Student: An arginine on one of the target's loops stands out, with two helices of the starting minibinder meeting around it. The target is a putative flavin reductase from Chloroflexota.

Target sequence: MVDPQNMRDTLRFWASGVSVVTTMNNDKPAGMTASAFNSLSLDPPQIVVCLHKSAYTAQMIQQSGTFAISLLSDDQRRVSELFAGRIAVEDISSRFNGLDTITAITGSPILSEAIAWLDCEVAKLHDGDTHWIIVGKVMAAGNSDARDPLIYFNRGYHQLGNSIEPGR

Starting binder: MTEKEVHDELIEEIEDTYDKVENGIGSKTHEEKKEELFKRYLKLGKENPELESVYYDAIDIAIFLLGF

Here is the predicted structure of the unmutated complex.
């Protein structure tokens, strides 16, 4: 099998958006920055997110059965760092202090300044060894045409570059 | 030590772990080091409930730095 270091060094070249996965459990919000997010299907409307079993937010989603995904805008690098634990706060719920949030169907907090968001019920949890593979049924969604995405690539944050002309 | 001081020390520990593996120091991979840190931080959080949220911050940092 591939050496884990080599796999990790290779995957840094997979460019992605940046997401924050959130939940509300027993009136306490939780959230974490996650990169292992992808669409699954439109009918039924489903997404997948992979979260490490040791993460507090992953444990709270298991209990609540709900979560939201906020896709970060390119001016939200500090939000990404905050939900990645880089900025000291009193507790996990304090990550939400001073942030504008909304709710839709599930009560999971949505970062209102994100470029897009999905509000989900947990449809399935699959054991991925170190991670949960979480299939989310999308109950509501929203977006903003006026924003650009935050990009993560090669262990760094980037802004979206110029569009490439079709037919090249 | 204060919660902030513990948090700062844990960041330094995780960053030092990242740098050592990147520079080929020791025989362990980033993945092996990550799992050792997770086990230790979960245990320390249970043993020190007043710092449990700080240890969960450290787990999130390690996921972000060592898992990508």
């Amino acid at each position: 099998m591939v050496d884990p270091q080599n796999m990790r060094d290779t995957l840094r070249f997979w460019a992605s958006g940046v997401s924050v996965v959130t939940t509300m459990n027993n009136d306490k919000p939780a959230g974490m920055t996650a990169s292992a997010f992808n669409s699954l299907s439109l009918d039924p409307p489903q997404i997948v997110v992979c979260l490490h079993k040791s993460a507090y937010t992953a444990q709270m989603i298991q209990q609540s059965g709900t979560f939201a995904i906020s896709l970060l805008s390119d001016d939200q690098r500090r939000v990404s760092e905050l939900f990645a634990g880089r900025i000291a706060v009193e507790d996990i719920s304090s990550r939400f202090n001073g942030l504008d949030t909304i709710t839709a169907i599930t009560g999971s907090p949505i970062l209102s300044e994100a470029i897009a968001w999905l509000d989900c019920e947990v449809a399935k949890l699959h054991d991925g060894d170190t991670h949960w593979i979480i299939v989310g049924k999308v109950m509501a969604a929203g977006n903003s045409d006026a924003r650009d995405p935050l990009i993560y690539f090669n262990r760094g944050y980037h802004q979206l570059g110029n569009s490439i002309e079709p037919g090249r | 030590m204060t919660e902030k001081e513990v948090h700062d020390e844990l960041i330094e520990e995780i960053e030092d772990t990242y740098d050592k593996v990147e520079n080929g120091i020791g025989s362990k991979t980033h993945e092996e080091k990550k799992e050792e840190l997770f086990k230790r931080y979960l245990k320390l959080g249970k043993e020190n409930p007043e710092l449990e949220s700080v240890y969960y911050d450290a787990i999130d940092i390690a996921i972000f730095l060592l898992g990508f």

Tutor: That is the target's Arg86. The structures and every rise or fall in binding here are computed, and no measurement confirms them. Each trial mutates the template, meaning the best binder so far.

Student: The binder's Ile63 rests against the target's His52 and Ala55. Is isoleucine 63 to serine expected to enhance or reduce affinity?

Tutor: It is expected to reduce it sharply, so the template stays. No reliable bound arrangement emerges. Small, polar serine probably cannot cover that patch as a hydrophobic side chain does.

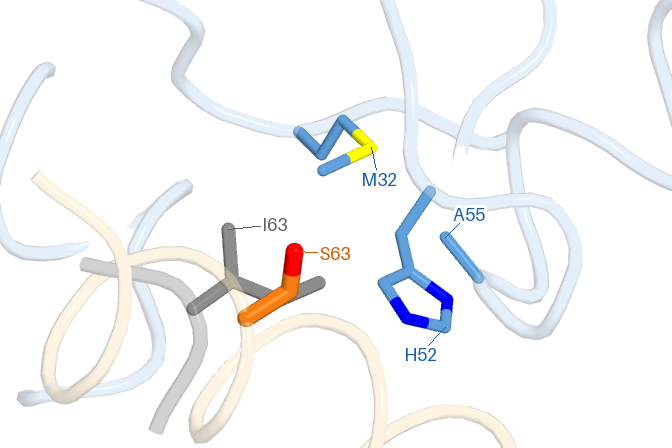
Isoleucine 63 to serine, with the old side chain gray, the new one orange, and target Met32, His52 and Ala55 blue. These views use one predicted model apiece and draw its polar contacts as dashes; only those that persist from model to model count as bonds in the text.

Student: Binder Asp57 touches target Gly85 and forms a salt bridge with Arg95. Binder Ile61 lies against target Gly85 and Arg86, with a backbone hydrogen bond to Ala84. Is aspartate 57 to glutamine with isoleucine 61 to tyrosine an upgrade or a downgrade?

Tutor: A large predicted upgrade, and both enter the template. Gln57 sits against target Val89 and hydrogen-bonds to its backbone. Tyr61 keeps the old contacts and adds a hydrogen bond to Arg86. Binder Ser53 also switches its hydrogen bond from the backbone of target Glu90 to that of Ile92. The pair seems to fit this loop better, though neither mutation can be credited alone.

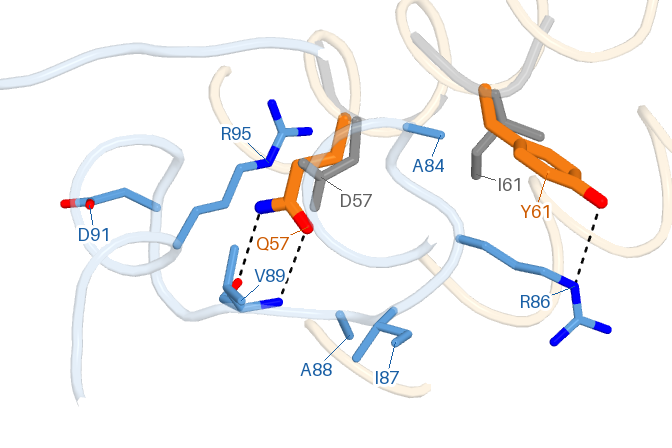
Aspartate 57 to glutamine and isoleucine 61 to tyrosine, with target Ala84, Arg86, Val89 and Arg95.

Student: Binder Tyr18 leans on target Arg155 and hydrogen-bonds to it. Does tyrosine 18 to tryptophan leave binding unchanged?

Tutor: Yes, predicted binding is about the same, and tyrosine stays. Trp18 lies against target Arg8 and Arg155, but that added contact may be offset by lost polar links, including salt bridges to target Arg8 and Arg86.

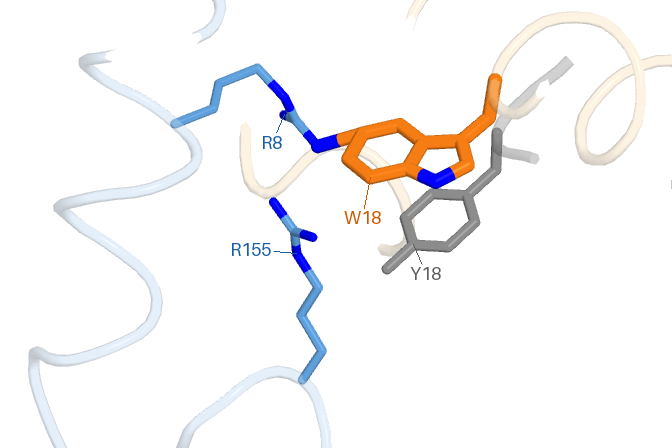
Tyrosine 18 to tryptophan, with target Arg8 and Arg155.

Student: Binder Phe68 only grazes target Ser35. True or false: phenylalanine 68 to asparagine would boost affinity.

Tutor: False; modelled affinity stays level, and the template stands. Asn68 just brushes target Ser35, Ala36, Cys50 and His131, so neither side chain seems to contribute much.

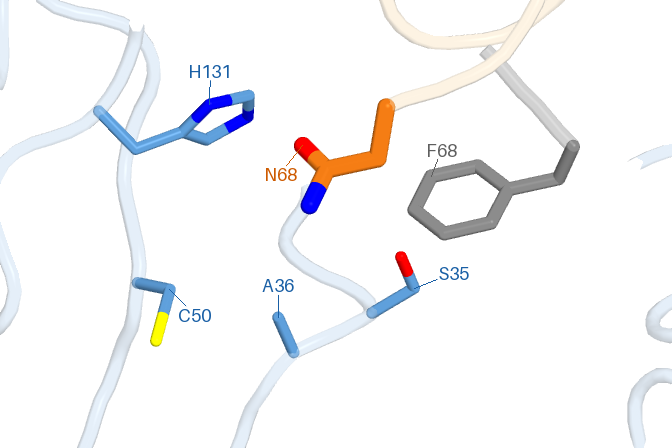
Phenylalanine 68 to asparagine, the old binder overlaid on the new pose, with target Ser35, Ala36, Cys50 and His131.

Student: Binder Gln57 holds the backbone of target Val89. Should glutamine 57 to tyrosine enhance or reduce affinity?

Tutor: A steep reduction is expected, so glutamine stays. Tyr57 contacts target Val89, Ile92 and Arg95, but the hydrogen bond to Val89 goes, as does binder Ser53's to Ile92. The ring may be too bulky to preserve the fit along this loop.

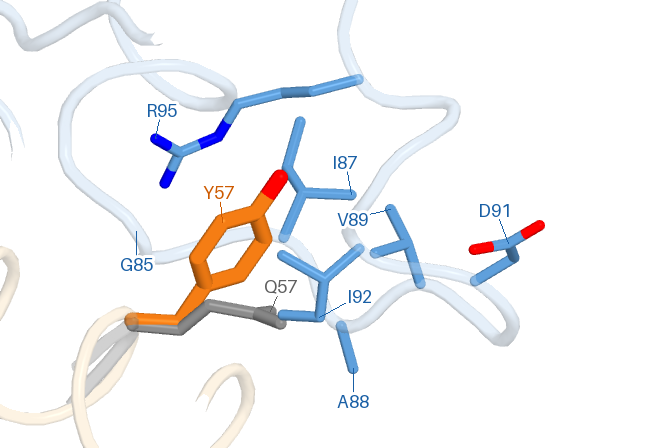
Glutamine 57 to tyrosine, with target Val89, Ile92 and Arg95.

Student: Binder Ile11 touches target Arg86, and binder Ile63 touches target His52. Is isoleucine 11 to glutamate with isoleucine 63 to tryptophan an upgrade or a downgrade?

Tutor: A predicted downgrade, and neither is kept. Trp63 retains His52 and hydrogen-bonds to target His131, but Glu11 hardly reaches Arg86. Binder Glu15 loses its salt bridge to Arg86, and binder His7 lets go of target Gly85 and Ile87. Those losses may outweigh the gain, but the two mutations' effects cannot be separated.

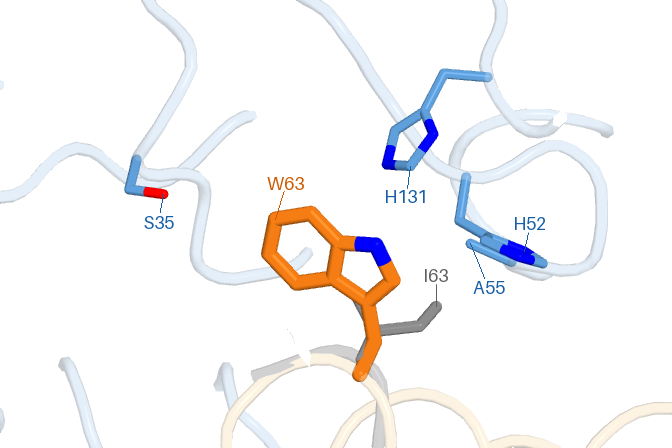
Isoleucine 63 to tryptophan, with target Ser35, His52, Ala55 and His131.

Student: In the template, binder Glu15 pairs with target Arg86. Does glutamate 15 to tyrosine leave binding unchanged?

Tutor: Yes, essentially unchanged in the prediction, so glutamate remains. Tyr15 finds no lasting partner. Either the salt bridge is worth little, or new contacts elsewhere with target Arg8 compensate.

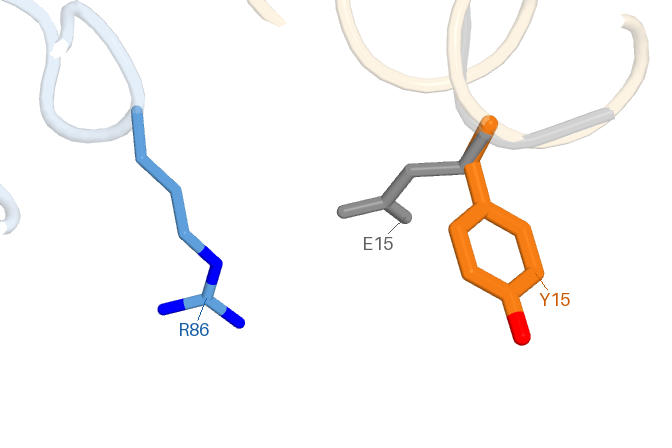
Glutamate 15 to tyrosine, with target Arg86.

Student: Binder Glu3 is just within reach of target Glu90. True or false: glutamate 3 to lysine would boost affinity.

Tutor: True, predicted affinity goes up, and Lys3 joins the template. It lies against Glu90 and forms a salt bridge with it. Turning repulsion between like charges into attraction is the likely reason.

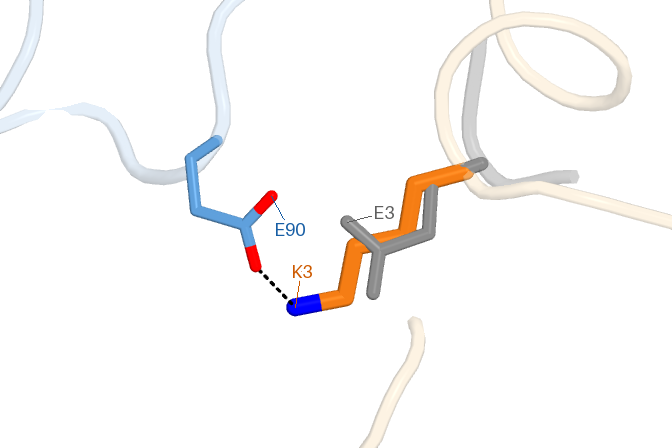
Glutamate 3 to lysine, with target Glu90.

Student: Binder Phe64 nestles against target Thr33, Ala84 and Tyr152, while binder Leu66's backbone hydrogen-bonds to target Arg8. Is phenylalanine 64 to leucine with leucine 66 to serine expected to enhance or reduce affinity?

Tutor: It is expected to do neither, and the pair is set aside. Leu64 keeps only Ala84, while Ser66 preserves the backbone bond, which needs no particular side chain. New contacts, such as binder Tyr56's hydrogen bond to target Gln59, may balance the loss of the ring.

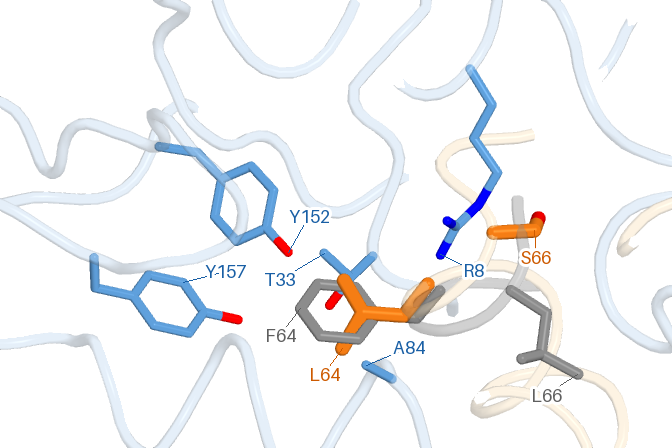
Phenylalanine 64 to leucine and leucine 66 to serine, with target Arg8, Thr33, Ala84 and Tyr152.

Student: In this template, binder Phe68 rests on target Leu11. Is phenylalanine 68 to asparagine an upgrade or a downgrade here?

Tutor: Neither; the prediction is a sideways move, and phenylalanine stays. Asn68 again only skims the target, which suggests the Leu11 contact is dispensable.

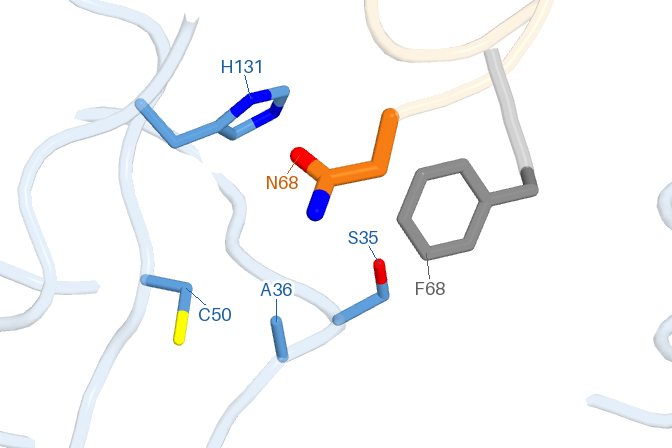
Phenylalanine 68 to asparagine, the old binder overlaid on the new pose, with target Ser35, Ala36, Cys50 and His131.

Student: Binder Glu35 hydrogen-bonds to target His52. Does glutamate 35 to glutamine leave binding unchanged?

Tutor: Yes, computed binding is much the same, and the template stands. Gln35 makes no steady contact, so that hydrogen bond probably adds little.

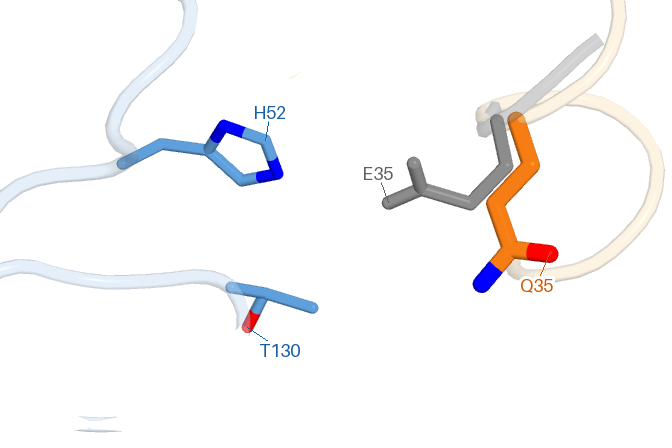
Glutamate 35 to glutamine, with target His52 and Thr130.

Student: Back to binder Glu15 and its salt bridge with target Arg86. True or false: glutamate 15 to glutamine would boost affinity.

Tutor: False; predicted affinity stays level, and the mutation is dropped. Neutral Gln15 has no stable partner, again suggesting a dispensable bridge.

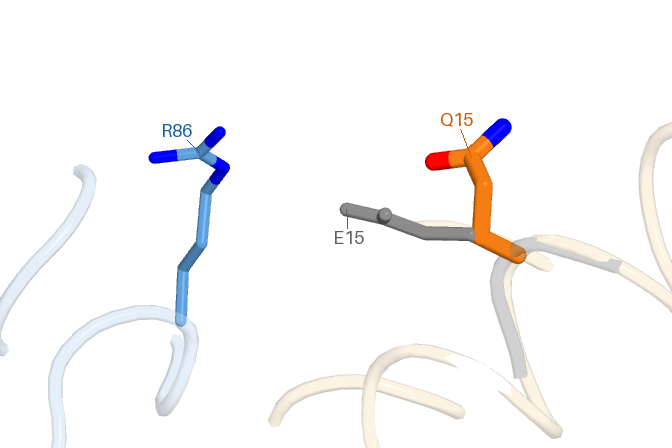
Glutamate 15 to glutamine, with target Arg86.

Student: Is glutamate 15 to aspartate, which keeps the charge facing target Arg86, expected to enhance or reduce affinity?

Tutor: Neither is expected, so Glu15 remains. The shorter Asp15 also loses contact. Perhaps the bridge gains little more than it costs to draw the charges away from water, which would fit all three replacements.

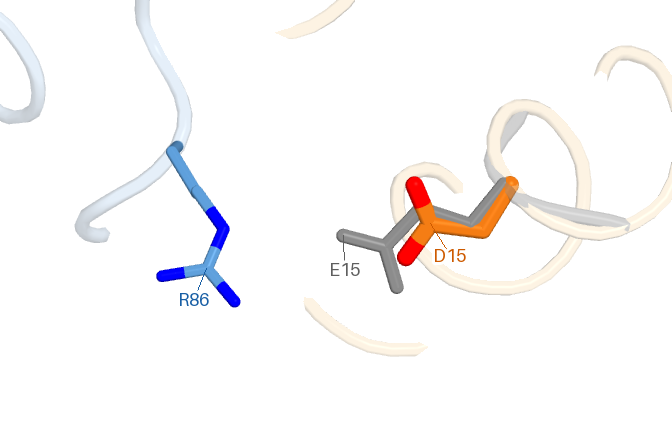
Glutamate 15 to aspartate, with target Arg86.

Student: Binder Asp60 forms a salt bridge with target Arg95. Is aspartate 60 to isoleucine an upgrade or a downgrade?

Tutor: A large predicted downgrade, so aspartate stays. Ile60 touches target Met32 and Ala84 but cannot pair with Arg95. Leaving that charge without its partner probably costs far more than the hydrophobic contact returns.

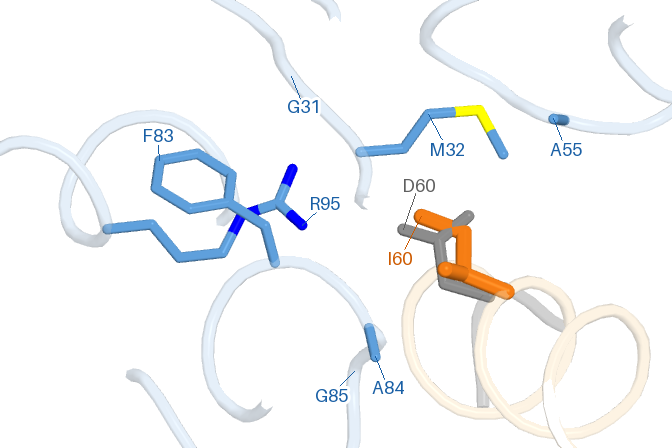
Aspartate 60 to isoleucine, with target Met32, Ala84 and Arg95.

Student: Binder Lys4 lies against target Ala88. Does lysine 4 to glutamate leave binding unchanged?

Tutor: Yes, modelled binding is about the same, and lysine is retained. Glu4 scarcely meets Ala88, and since alanine is uncharged, reversing the charge plausibly matters little.

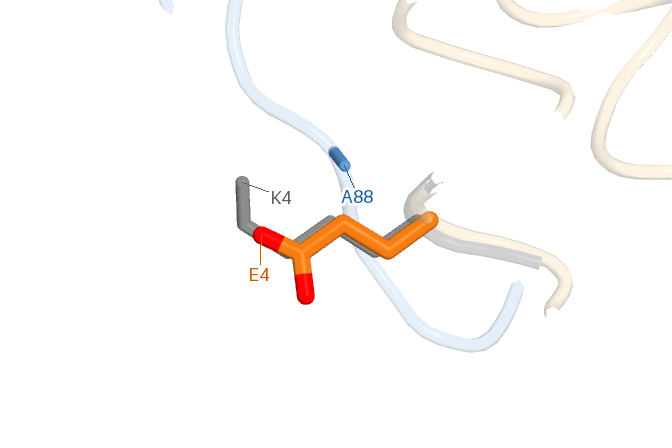
Lysine 4 to glutamate, with target Ala88.

Student: Binder Phe38 sits against target His52. True or false: phenylalanine 38 to isoleucine would boost affinity.

Tutor: True, computed affinity rises, and Ile38 enters the template. It touches the same His52, so its own contacts do not explain the gain. The smaller side chain may let the binder settle differently, as hydrogen bonds appear from binder Tyr61 to target Arg86 and from binder Phe68's backbone to target Arg155.

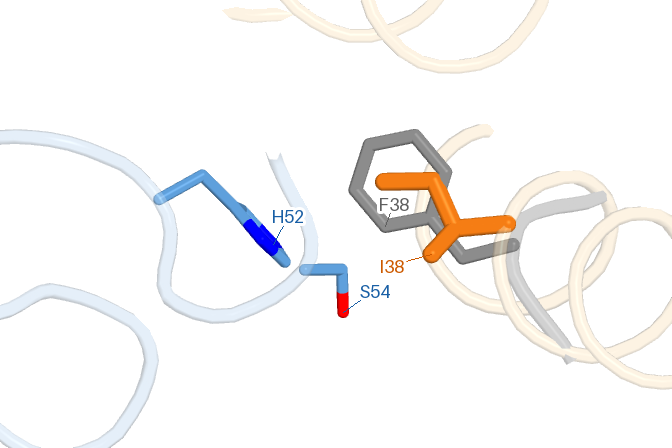
Phenylalanine 38 to isoleucine, with target His52 and Ser54.

Student: Binder Gln57 still bonds to target Val89, and binder Phe68 contacts target Leu11 and Arg155. Is glutamine 57 to tyrosine with phenylalanine 68 to tyrosine expected to enhance or reduce affinity?

Tutor: It is expected to reduce it greatly, and neither is kept. Tyr57 hydrogen-bonds to the backbone of target Asp91 and Ile92 instead of Val89, and binder Ser53 again loses its bond to Ile92. Tyr68's backbone bonds to target Arg8. Tyr57 is the likelier cause, since it also fares badly alone.

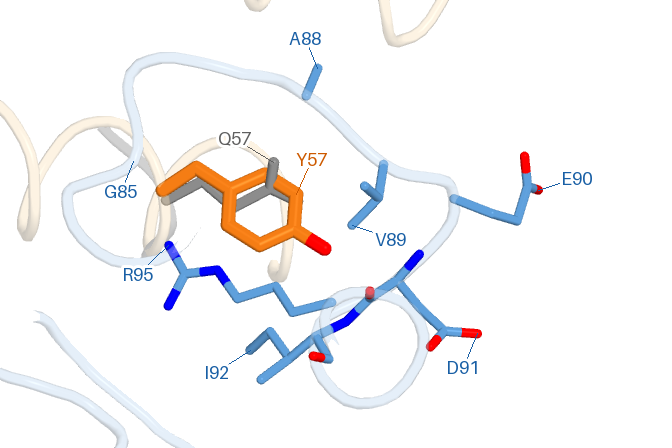
Glutamine 57 to tyrosine, with target Ala88, Val89, Asp91, Ile92 and Arg95.

Student: Which design is best overall?

Tutor: The one carrying Lys3, Ile38, Gln57 and Tyr61, which is predicted to bind far better than the start.

Its sequence is: MTKKEVHDELIEEIEDTYDKVENGIGSKTHEEKKEELIKRYLKLGKENPELESVYYQAIDYAIFLLGF

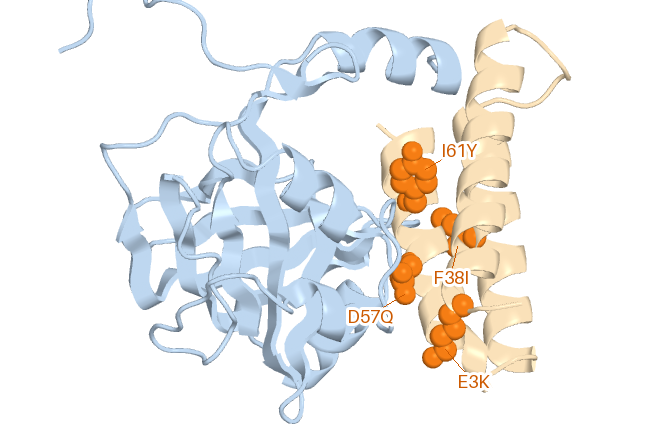
The whole final complex, with the target pale blue, the binder pale orange, and side chains that differ from the start as orange spheres.

Student: What does this target want from a binder?

Tutor: The predictions favor a third helix fitted closely to the target's stretch from Ala84 to Arg95. On the binder, that means Gln57 bonding to the loop's backbone together with Tyr61 against target Arg86, and an acidic residue at 60 for target Arg95. They also favor medium-sized hydrophobic side chains at binder positions 38 and 63, beside target His52, and a positive charge at position 3, facing target Glu90.

They disfavor tyrosine at binder position 57, isoleucine at 60, serine at 63, and the combination of Glu11 with Trp63. Binder positions 4, 15, 18 and 35 tolerate the replacements tried, as do 64 and 66 together, and 68 accepts asparagine. Salt bridges need judging one by one: the predictions barely register losing the one to target Arg86, but strongly favor keeping the aspartate at 60 that pairs with target Arg95.